Student: How does a binder grip a surface where an exposed tryptophan and other greasy side chains lie beside a cluster of acids? That is the problem at this site on thioredoxin from Drosophila navojoa.

The target sequence is: MVYTVTDTNDFKTQLTNAGDKLVVVDFFATWCGPCKMIAPKLEELAQQYSEKIVVIKVDVDECEDIAMEYNVSSMPTFLFIKNSAKLEEFAGANATKLAETIQKLI

The starting nanobody is: QVQLQESGGGLVQPGGSLRLSCAASGRLSSNIPMSWFRQAPGKEREFVAVALSSGGGRFYADSVQGRFTVSRDDAKNTVYLQMNSLKPEDTAVYYCAIRDKDDPDKEKFYWGQGTQVTVSA

Structure prediction before any mutation:
């Protein structure tokens, strides 16, 4: 349900394959405590909205070029994309804001 | 064998600034991320900031974004943490850490001894 991209080409492929669905991008690292704390909520939302969203994760240690392209400097950061266009972005492990933003943009 | 030595901690008033330094001795890969963590009394050690490889990304915990700046001097194997607009909740022992990006254990860090930062109202 939640997919971790392997590189920039994989990231672009996931954006294309999402079609009309909202893509929720989670920039994270394995050593980031708040990233770990919000991960269960992200999994729940991915399941709840499985017909309307695609959730992908970008490990900044493995894919720092993607994080740099989107000017990500805080973790976690959530990026919201539809039809390959960025709609919204916010930083911080705010589960309420994550859920509200998904509901707004689907 | 790599050793990490932090310095620059101290007592500061709220709103003040400190600059921490951490020098790594021994042989390091040029692409080793250099990080700062902190541990407040009675709490778990938490991530603060990381400077990835030379020219690579700089990432921050949300609680310090906009106030702290991490930088590195690869010629000296040194990472710095500029801490501005300090708050009492920033009071902690600050640890320098390194991680080998090629290590399969993504959570294994090599730690310094720590330097105390106290922000007292």
């Amino acid at each position: 349900m939640v997919y971790t991209v392997t590189d920039t080409n994989d990231f672009k492929t996931q954006l294309t394959n999402a079609g009309d669905k909202l893509v929720v991008v989670d920039f994270f690292a394995t050593w980031c405590g708040p990233c770990k704390m919000i991960a269960p909520k992200l999994e729940e939302l991915a399941q709840q909205y499985s017909e309307k969203i695609v959730v992908i994760k970008v490990d900044v240690d493995e894919c720092e070029d993607i994080a740099m392209e989107y000017n990500v400097s805080s973790m976690p950061t959530f990026l919201f994309i539809k039809n390959s266009a960025k709609l919204e972005e916010f930083a911080g492990a705010n589960a309420t804001k994550l859920a509200e933003t998904i509901q707004k943009l689907i | 064998q790599v050793q990490l030595q932090e310095s620059g901690g101290g007592l500061v008033q709220p709103g003040g600034s400190l600059r921490l330094s951490c020098a790594a001795s021994g042989r390091l890969s040029s692409n080793i991320p250099m990080s700062w963590f902190r541990q407040a009394p009675g709490k778990e050690r938490e991530f603060v900031a990381v400077a990835l490889s030379s020219g690579g990304g700089r990432f921050y915990a949300d609680s310090v974004q906009g106030r702290f700046t991490v930088s590195r001097d690869d010629a000296k194997n040194t990472v710095y943490l500029q801490m501005n607009s300090l708050k009492p909740e920033d009071t902690a022992v600050y640890y320098c850490a390194i991680r080998d990006k090629d290590d399969p254990d993504k959570e294994k860090f090599y730690w310094g001894q720590g330097t105390q930062v106290t922000v007292s109202a």

Tutor: It has to cover the nonpolar patch while leaving the charges with partners or water. The structures and outcomes here are all computed, and none is measured. Numbering runs sequentially along each chain, not by an antibody scheme.

At the start, binder Phe47, Val50 and Phe109 lie against target Trp31, and binder Phe59 covers a patch that includes target Val60 and Met75. The nanobody's framework hydrogen-bonds to the target's Ser73 to Met75 loop, while its CDR3 loop supplies salt bridges.

Student: What does G56N do in CDR2?

Tutor: It is predicted to impair binding relative to the start. Binder Gly56 only grazes target Glu64 and Met68, and with asparagine no reliable pose emerges. The loop may need glycine's flexibility or small size.

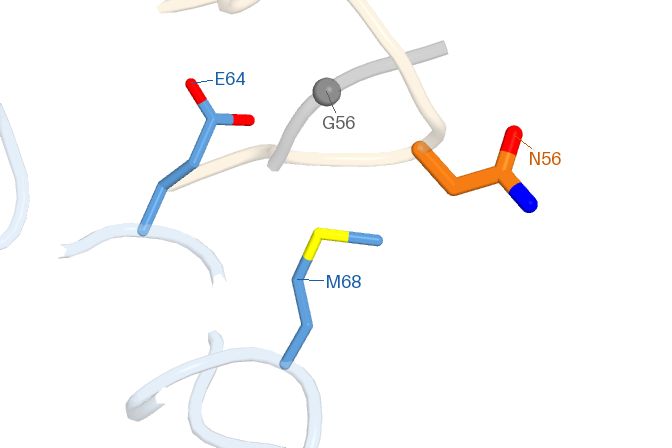
G56N, laid onto the earlier pose near Glu64 and Met68, with the old side chain gray, the new one orange and target residues blue. In every panel, a dashed line is a polar contact in that particular model; the discussion ignores those that don't recur across predictions.

Student: And K106R, in CDR3?

Tutor: That design comes out behind in the prediction. Binder Lys106 rests on target Thr30, makes a backbone hydrogen bond to it and forms a salt bridge with target Glu62. Arginine keeps the charge but yields no dependable pose, so shape may matter too.

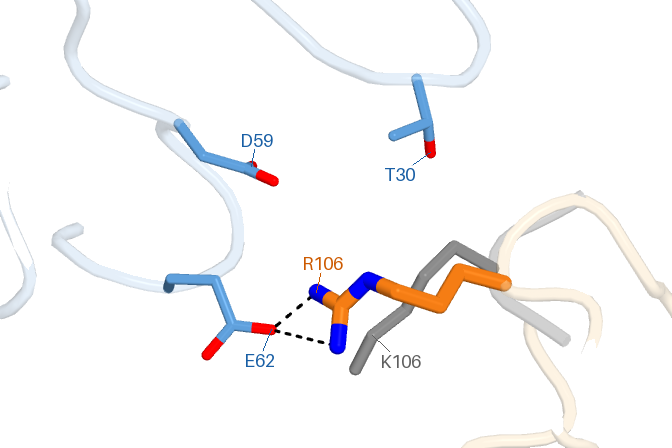
K106R beside target Thr30, Asp59 and Glu62.

Student: What about G56D, G57L, K106D and F109L together?

Tutor: They are predicted to impair binding, and the docking becomes uncertain. They alter both binder glycines near target Glu64, reverse the charge facing target Glu62 and remove an aromatic ring from target Trp31. Any of these could contribute.

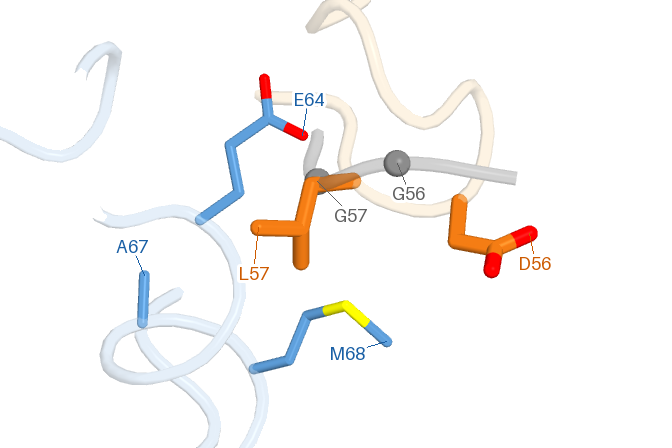
G57L and G56D near target Glu64, Ala67 and Met68.

Student: How does K106Q fare?

Tutor: It falls behind in the prediction, with no clear placement. Glutamine cannot make a salt bridge to target Glu62. Taken with arginine, this suggests that the position needs both lysine's charge and its slender shape.

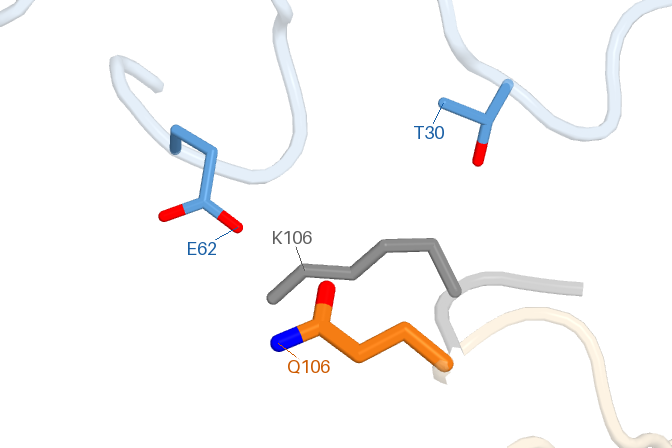
K106Q with target Thr30 and Glu62.

Student: Suppose we combine L52V, G57Y, F59Y and R99Y?

Tutor: The combination is predicted to impair binding and has no trustworthy pose. It changes the binder's contacts with target Glu64, adds a hydroxyl to the ring on the nonpolar patch and gives up binder Arg99's salt bridge to target Asp61. Their effects cannot be separated.

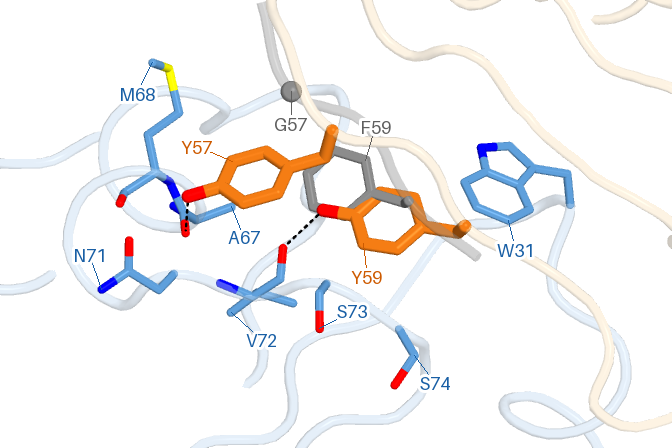
F59Y and G57Y among target residues including Trp31, Ala67, Met68 and Val72.

Student: What happens with E107Q?

Tutor: This design comes out behind in the prediction. Binder Glu107 touches target Thr30 and pairs with target Lys36, whereas the amide leaves the pose unresolved. Since the two are similar in size, the lost charge is the likely cause.

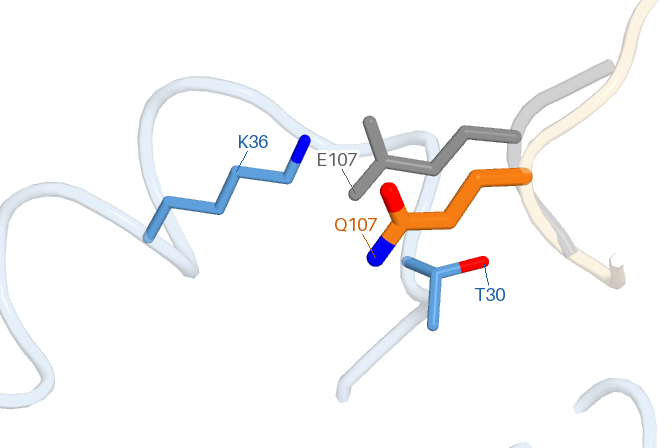
E107Q near target Thr30 and Lys36.

Student: Back in CDR2, what about L52K?

Tutor: Lysine is predicted to impair binding. Binder Leu52 lies against target Glu64, so a positive charge might seem attractive, yet no convincing complex results. Perhaps the position is too enclosed for a charged tip.

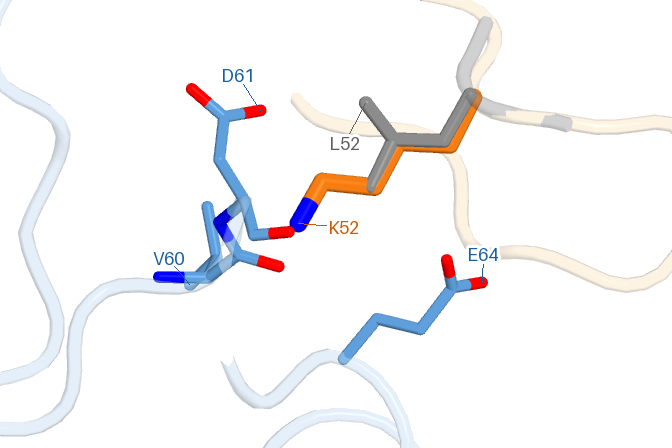
L52K, laid onto the earlier pose by target Val60, Asp61 and Glu64.

Student: And L52M?

Tutor: Methionine is predicted to improve binding, and this design becomes the running best. Binder Met52 keeps leucine's contact with target Glu64 and also reaches target Asp61, while binder Phe59 gains contact with Glu64. A flexible, uncharged chain plausibly fits better along the carbon portions of these acids.

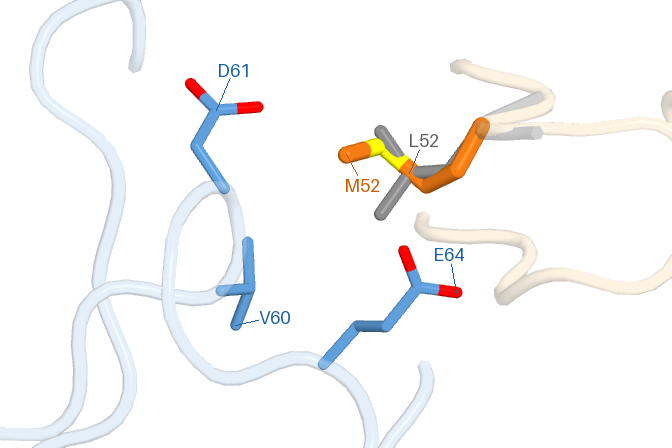
L52M beside target Val60, Asp61 and Glu64.

Student: With Met52 in the binder, what does E107D do?

Tutor: It comes out about level in the prediction, so the running best stands. The shorter acid still forms the salt bridge to target Lys36, which fits charge mattering more than length here.

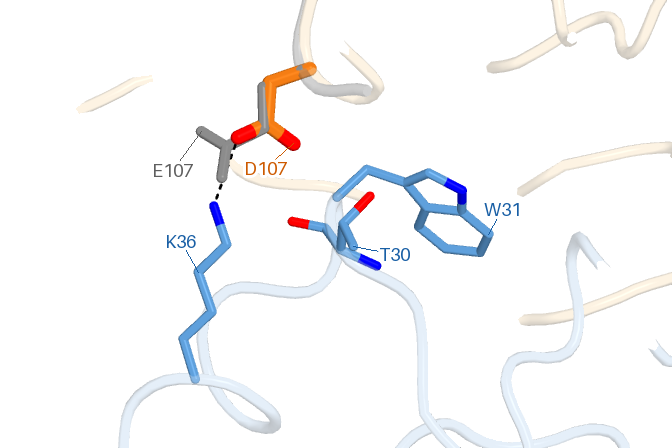
E107D with target Thr30, Trp31 and Lys36.

Student: What about P33Y, in CDR1?

Tutor: It is predicted to impair binding. Binder Pro33 has no lasting target contact, and tyrosine merely brushes target Asp61 and Glu64. Binder Met52 gains target Val60, but binder Phe59 loses Glu64, binder Asp62 loses its hydrogen bond to target Ser74, and binder Glu107 loses target Lys36. In this setting, the ring seems to disturb more than it adds.

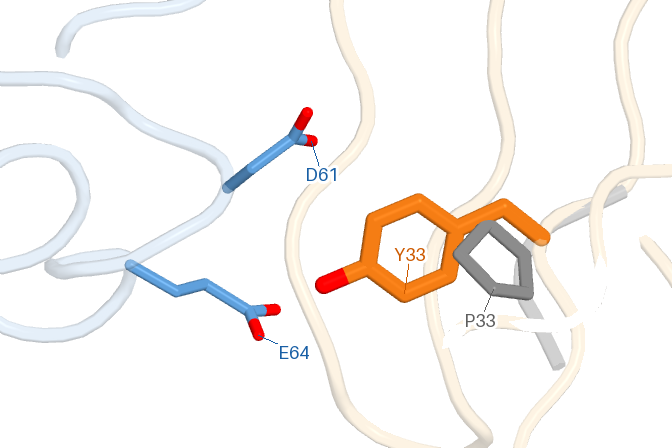
P33Y near target Asp61 and Glu64.

Student: How does G56D do by itself?

Tutor: It comes out far behind in the prediction, without a credible pose. Aspartate puts an acid near target Glu64, where glycine makes only a glancing contact. Repulsion may contribute, but neutral asparagine also loses, so giving up glycine is probably the shared problem.

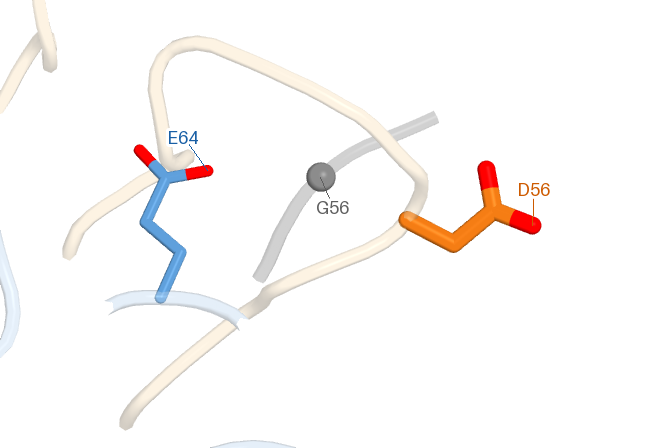
G56D beside target Glu64.

Student: And G55F, G56D, G57L and R99Y as a set?

Tutor: They are predicted to impair binding severely, and the pose is unsettled. The binder loses its run of glycines along target Glu64 and Met68, as well as Arg99's pairing with target Asp61. G56D is very damaging alone, so we learn little about the others.

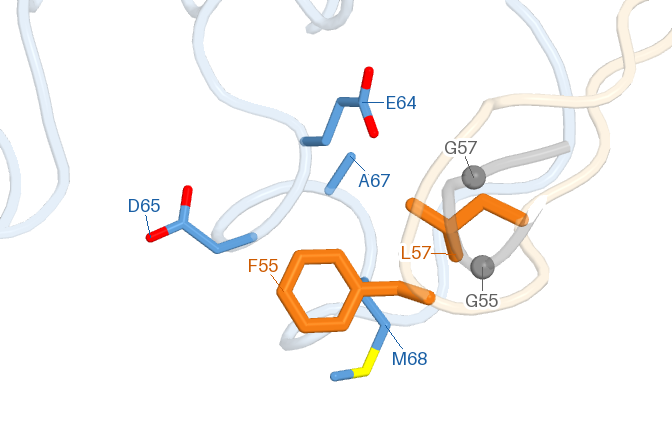
G57L and G55F near target Glu64, Asp65, Ala67 and Met68.

Student: What comes of N31D, P33Y, G57S and E107D?

Tutor: This design comes out ahead in the prediction and is the new running best. Binder Ser57 keeps glycine's backbone hydrogen bond to target Glu64 and adds side-chain hydrogen bonding and packing there. Binder Tyr33 now hydrogen-bonds to target Asp61, and binder Asp107 bonds to target Thr30 instead of pairing with Lys36. Like the asparagine before it, binder Asp31 makes no steady contact. Binder Met52 gains target Val60, while binder Phe59 loses Glu64.

Small hydrogen-bond donors suit carboxylates, but no single substitution can take the credit. P33Y loses on its own, so its effect appears to depend on its company.

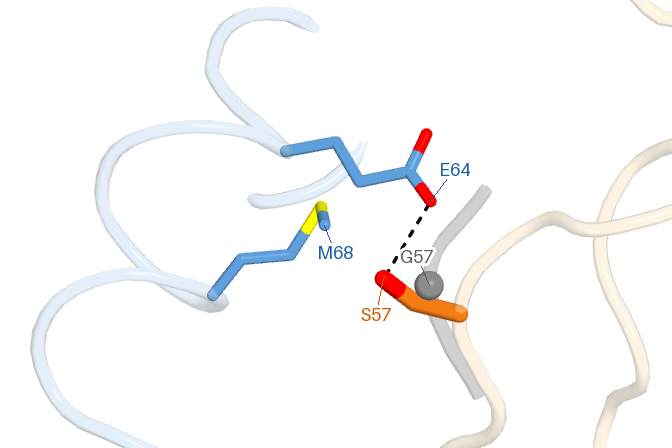
G57S with target Glu64 and Met68.

Student: From there, what about I32Y, M52R, S57G and D107E?

Tutor: The prediction puts them far behind, with no well-defined pose. Binder Ile32 has no steady contact to lose, but Ser57's hydroxyl goes and the acid bonded to target Thr30 lengthens. Arginine also replaces a methionine now nestled against target Trp31, Val60, Asp61 and Glu64. That echoes L52K, though it is not isolated here.

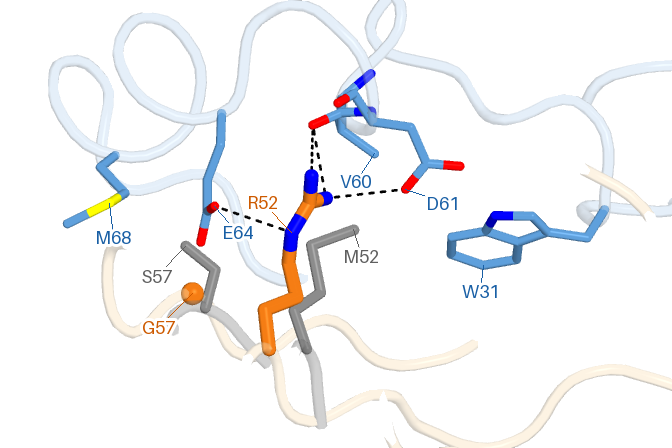
M52R and S57G near target Trp31, Val60, Asp61, Glu64 and Met68.

Student: What does D103S do in CDR3?

Tutor: It is predicted to improve binding and is carried into the running best. Neither residue makes steady contact with the target, but binder Lys106 gains a salt bridge to target Asp61. Removing an acid may free that lysine or ease repulsion from the acidic surface, though direct contacts do not explain the gain.

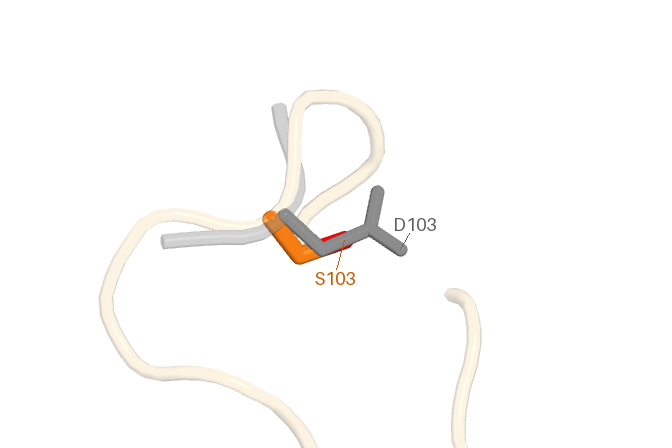
D103S, with no target residue close enough to be drawn.

Student: And Y33H?

Tutor: Predicted binding is essentially unchanged, so tyrosine stays. Histidine only skims target Asp61, without tyrosine's hydrogen bond. Binder Lys106 loses Asp61 too, and binder Asp107 loses its bond to target Thr30. Meanwhile binder Met52 trades target Trp31 for Asp61, and binder Arg99 settles against Trp31. These shifts may offset one another.

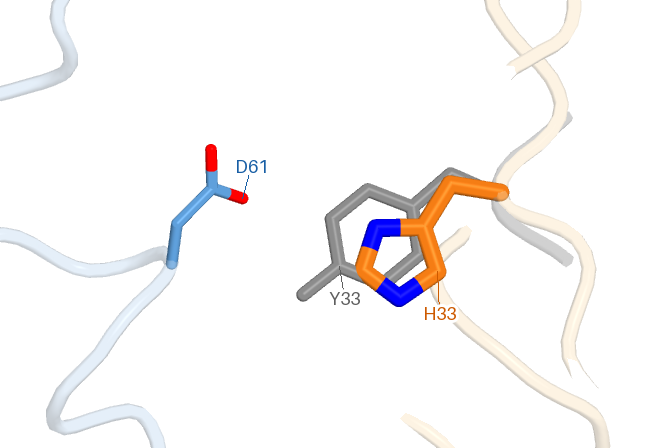
Y33H beside target Asp61.

Student: How about F59L, in CDR2?

Tutor: Leucine is predicted to impair binding greatly. It retains phenylalanine's contacts with target Val60, Val72, Ser73 and Met75 but misses Ala67. Binder Tyr33 and Lys106 also lose their bonds to target Asp61, and binder Met52 leaves target Trp31. The broad ring probably both fills the patch and positions the rest of the interface.

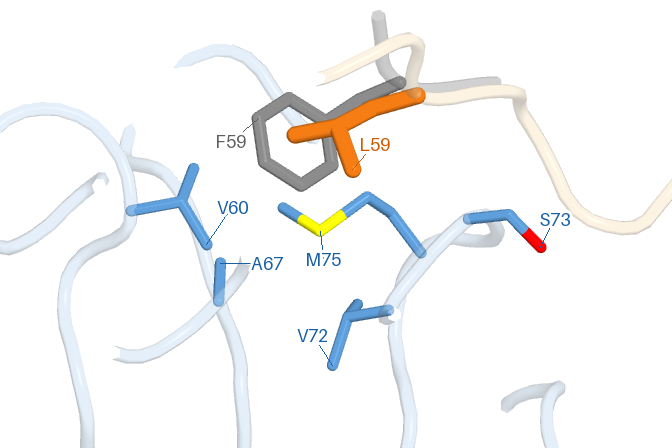
F59L against target Val60, Ala67, Val72, Ser73 and Met75.

Student: What does Y33P do?

Tutor: Restoring proline comes out behind in the prediction. The hydrogen bond to target Asp61 disappears, binder Phe47 loses target Met75, and binder Met52 loses target Trp31 and Val60, although binder Lys106 gains a salt bridge to target Asp59. So tyrosine does help in this setting. Since histidine serves about equally, the ring's support for neighbouring packing may matter more than its hydrogen bond.

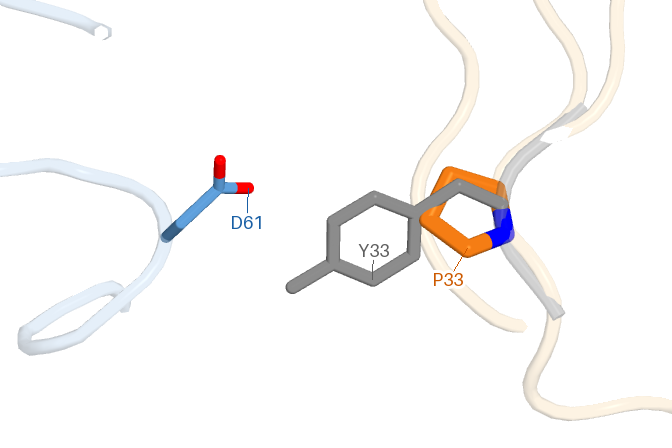
Y33P near target Asp61.

Student: Which design is best overall?

Tutor: The one carrying N31D, P33Y, L52M, G57S, D103S and E107D. It comes out far ahead of the start in the prediction, with moderate confidence in its modelled interface.

Its sequence is: QVQLQESGGGLVQPGGSLRLSCAASGRLSSDIYMSWFRQAPGKEREFVAVAMSSGGSRFYADSVQGRFTVSRDDAKNTVYLQMNSLKPEDTAVYYCAIRDKDSPDKDKFYWGQGTQVTVSA

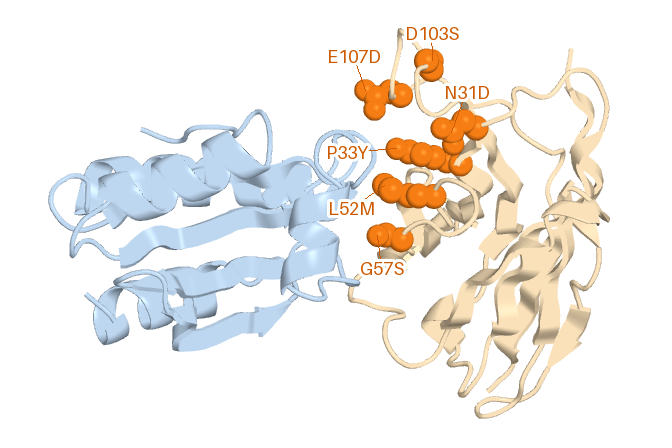
The whole final complex, with the target pale blue, the binder pale orange and side chains that differ from the start as orange spheres.

Student: So what does this target want from a binder?

Tutor: The predictions favor a nonpolar centre with a carefully matched polar rim. Binder Phe59 covers the patch around target Val60, Ala67 and Met75, flexible Met52 spans target Trp31, Val60 and Glu64, and binder Phe47, Val50 and Phe109 also meet Trp31. Binder Tyr60, Asp62 and Gln65 hold the target's Ser73 to Met75 loop by hydrogen bonds, though these framework positions are never varied.

At the rim, binder Arg99 pairs with target Asp61, Lys106 with target Asp61 and Glu62, and small, polar Ser57 bonds to target Glu64. The predictions also favor an acid at binder position 107, serine over aspartate at 103 and, once the accompanying substitutions are present, tyrosine or histidine at 33. They argue against replacing binder Gly56 or Lys106, putting a positive charge at 52, or shrinking the ring at 59 to leucine.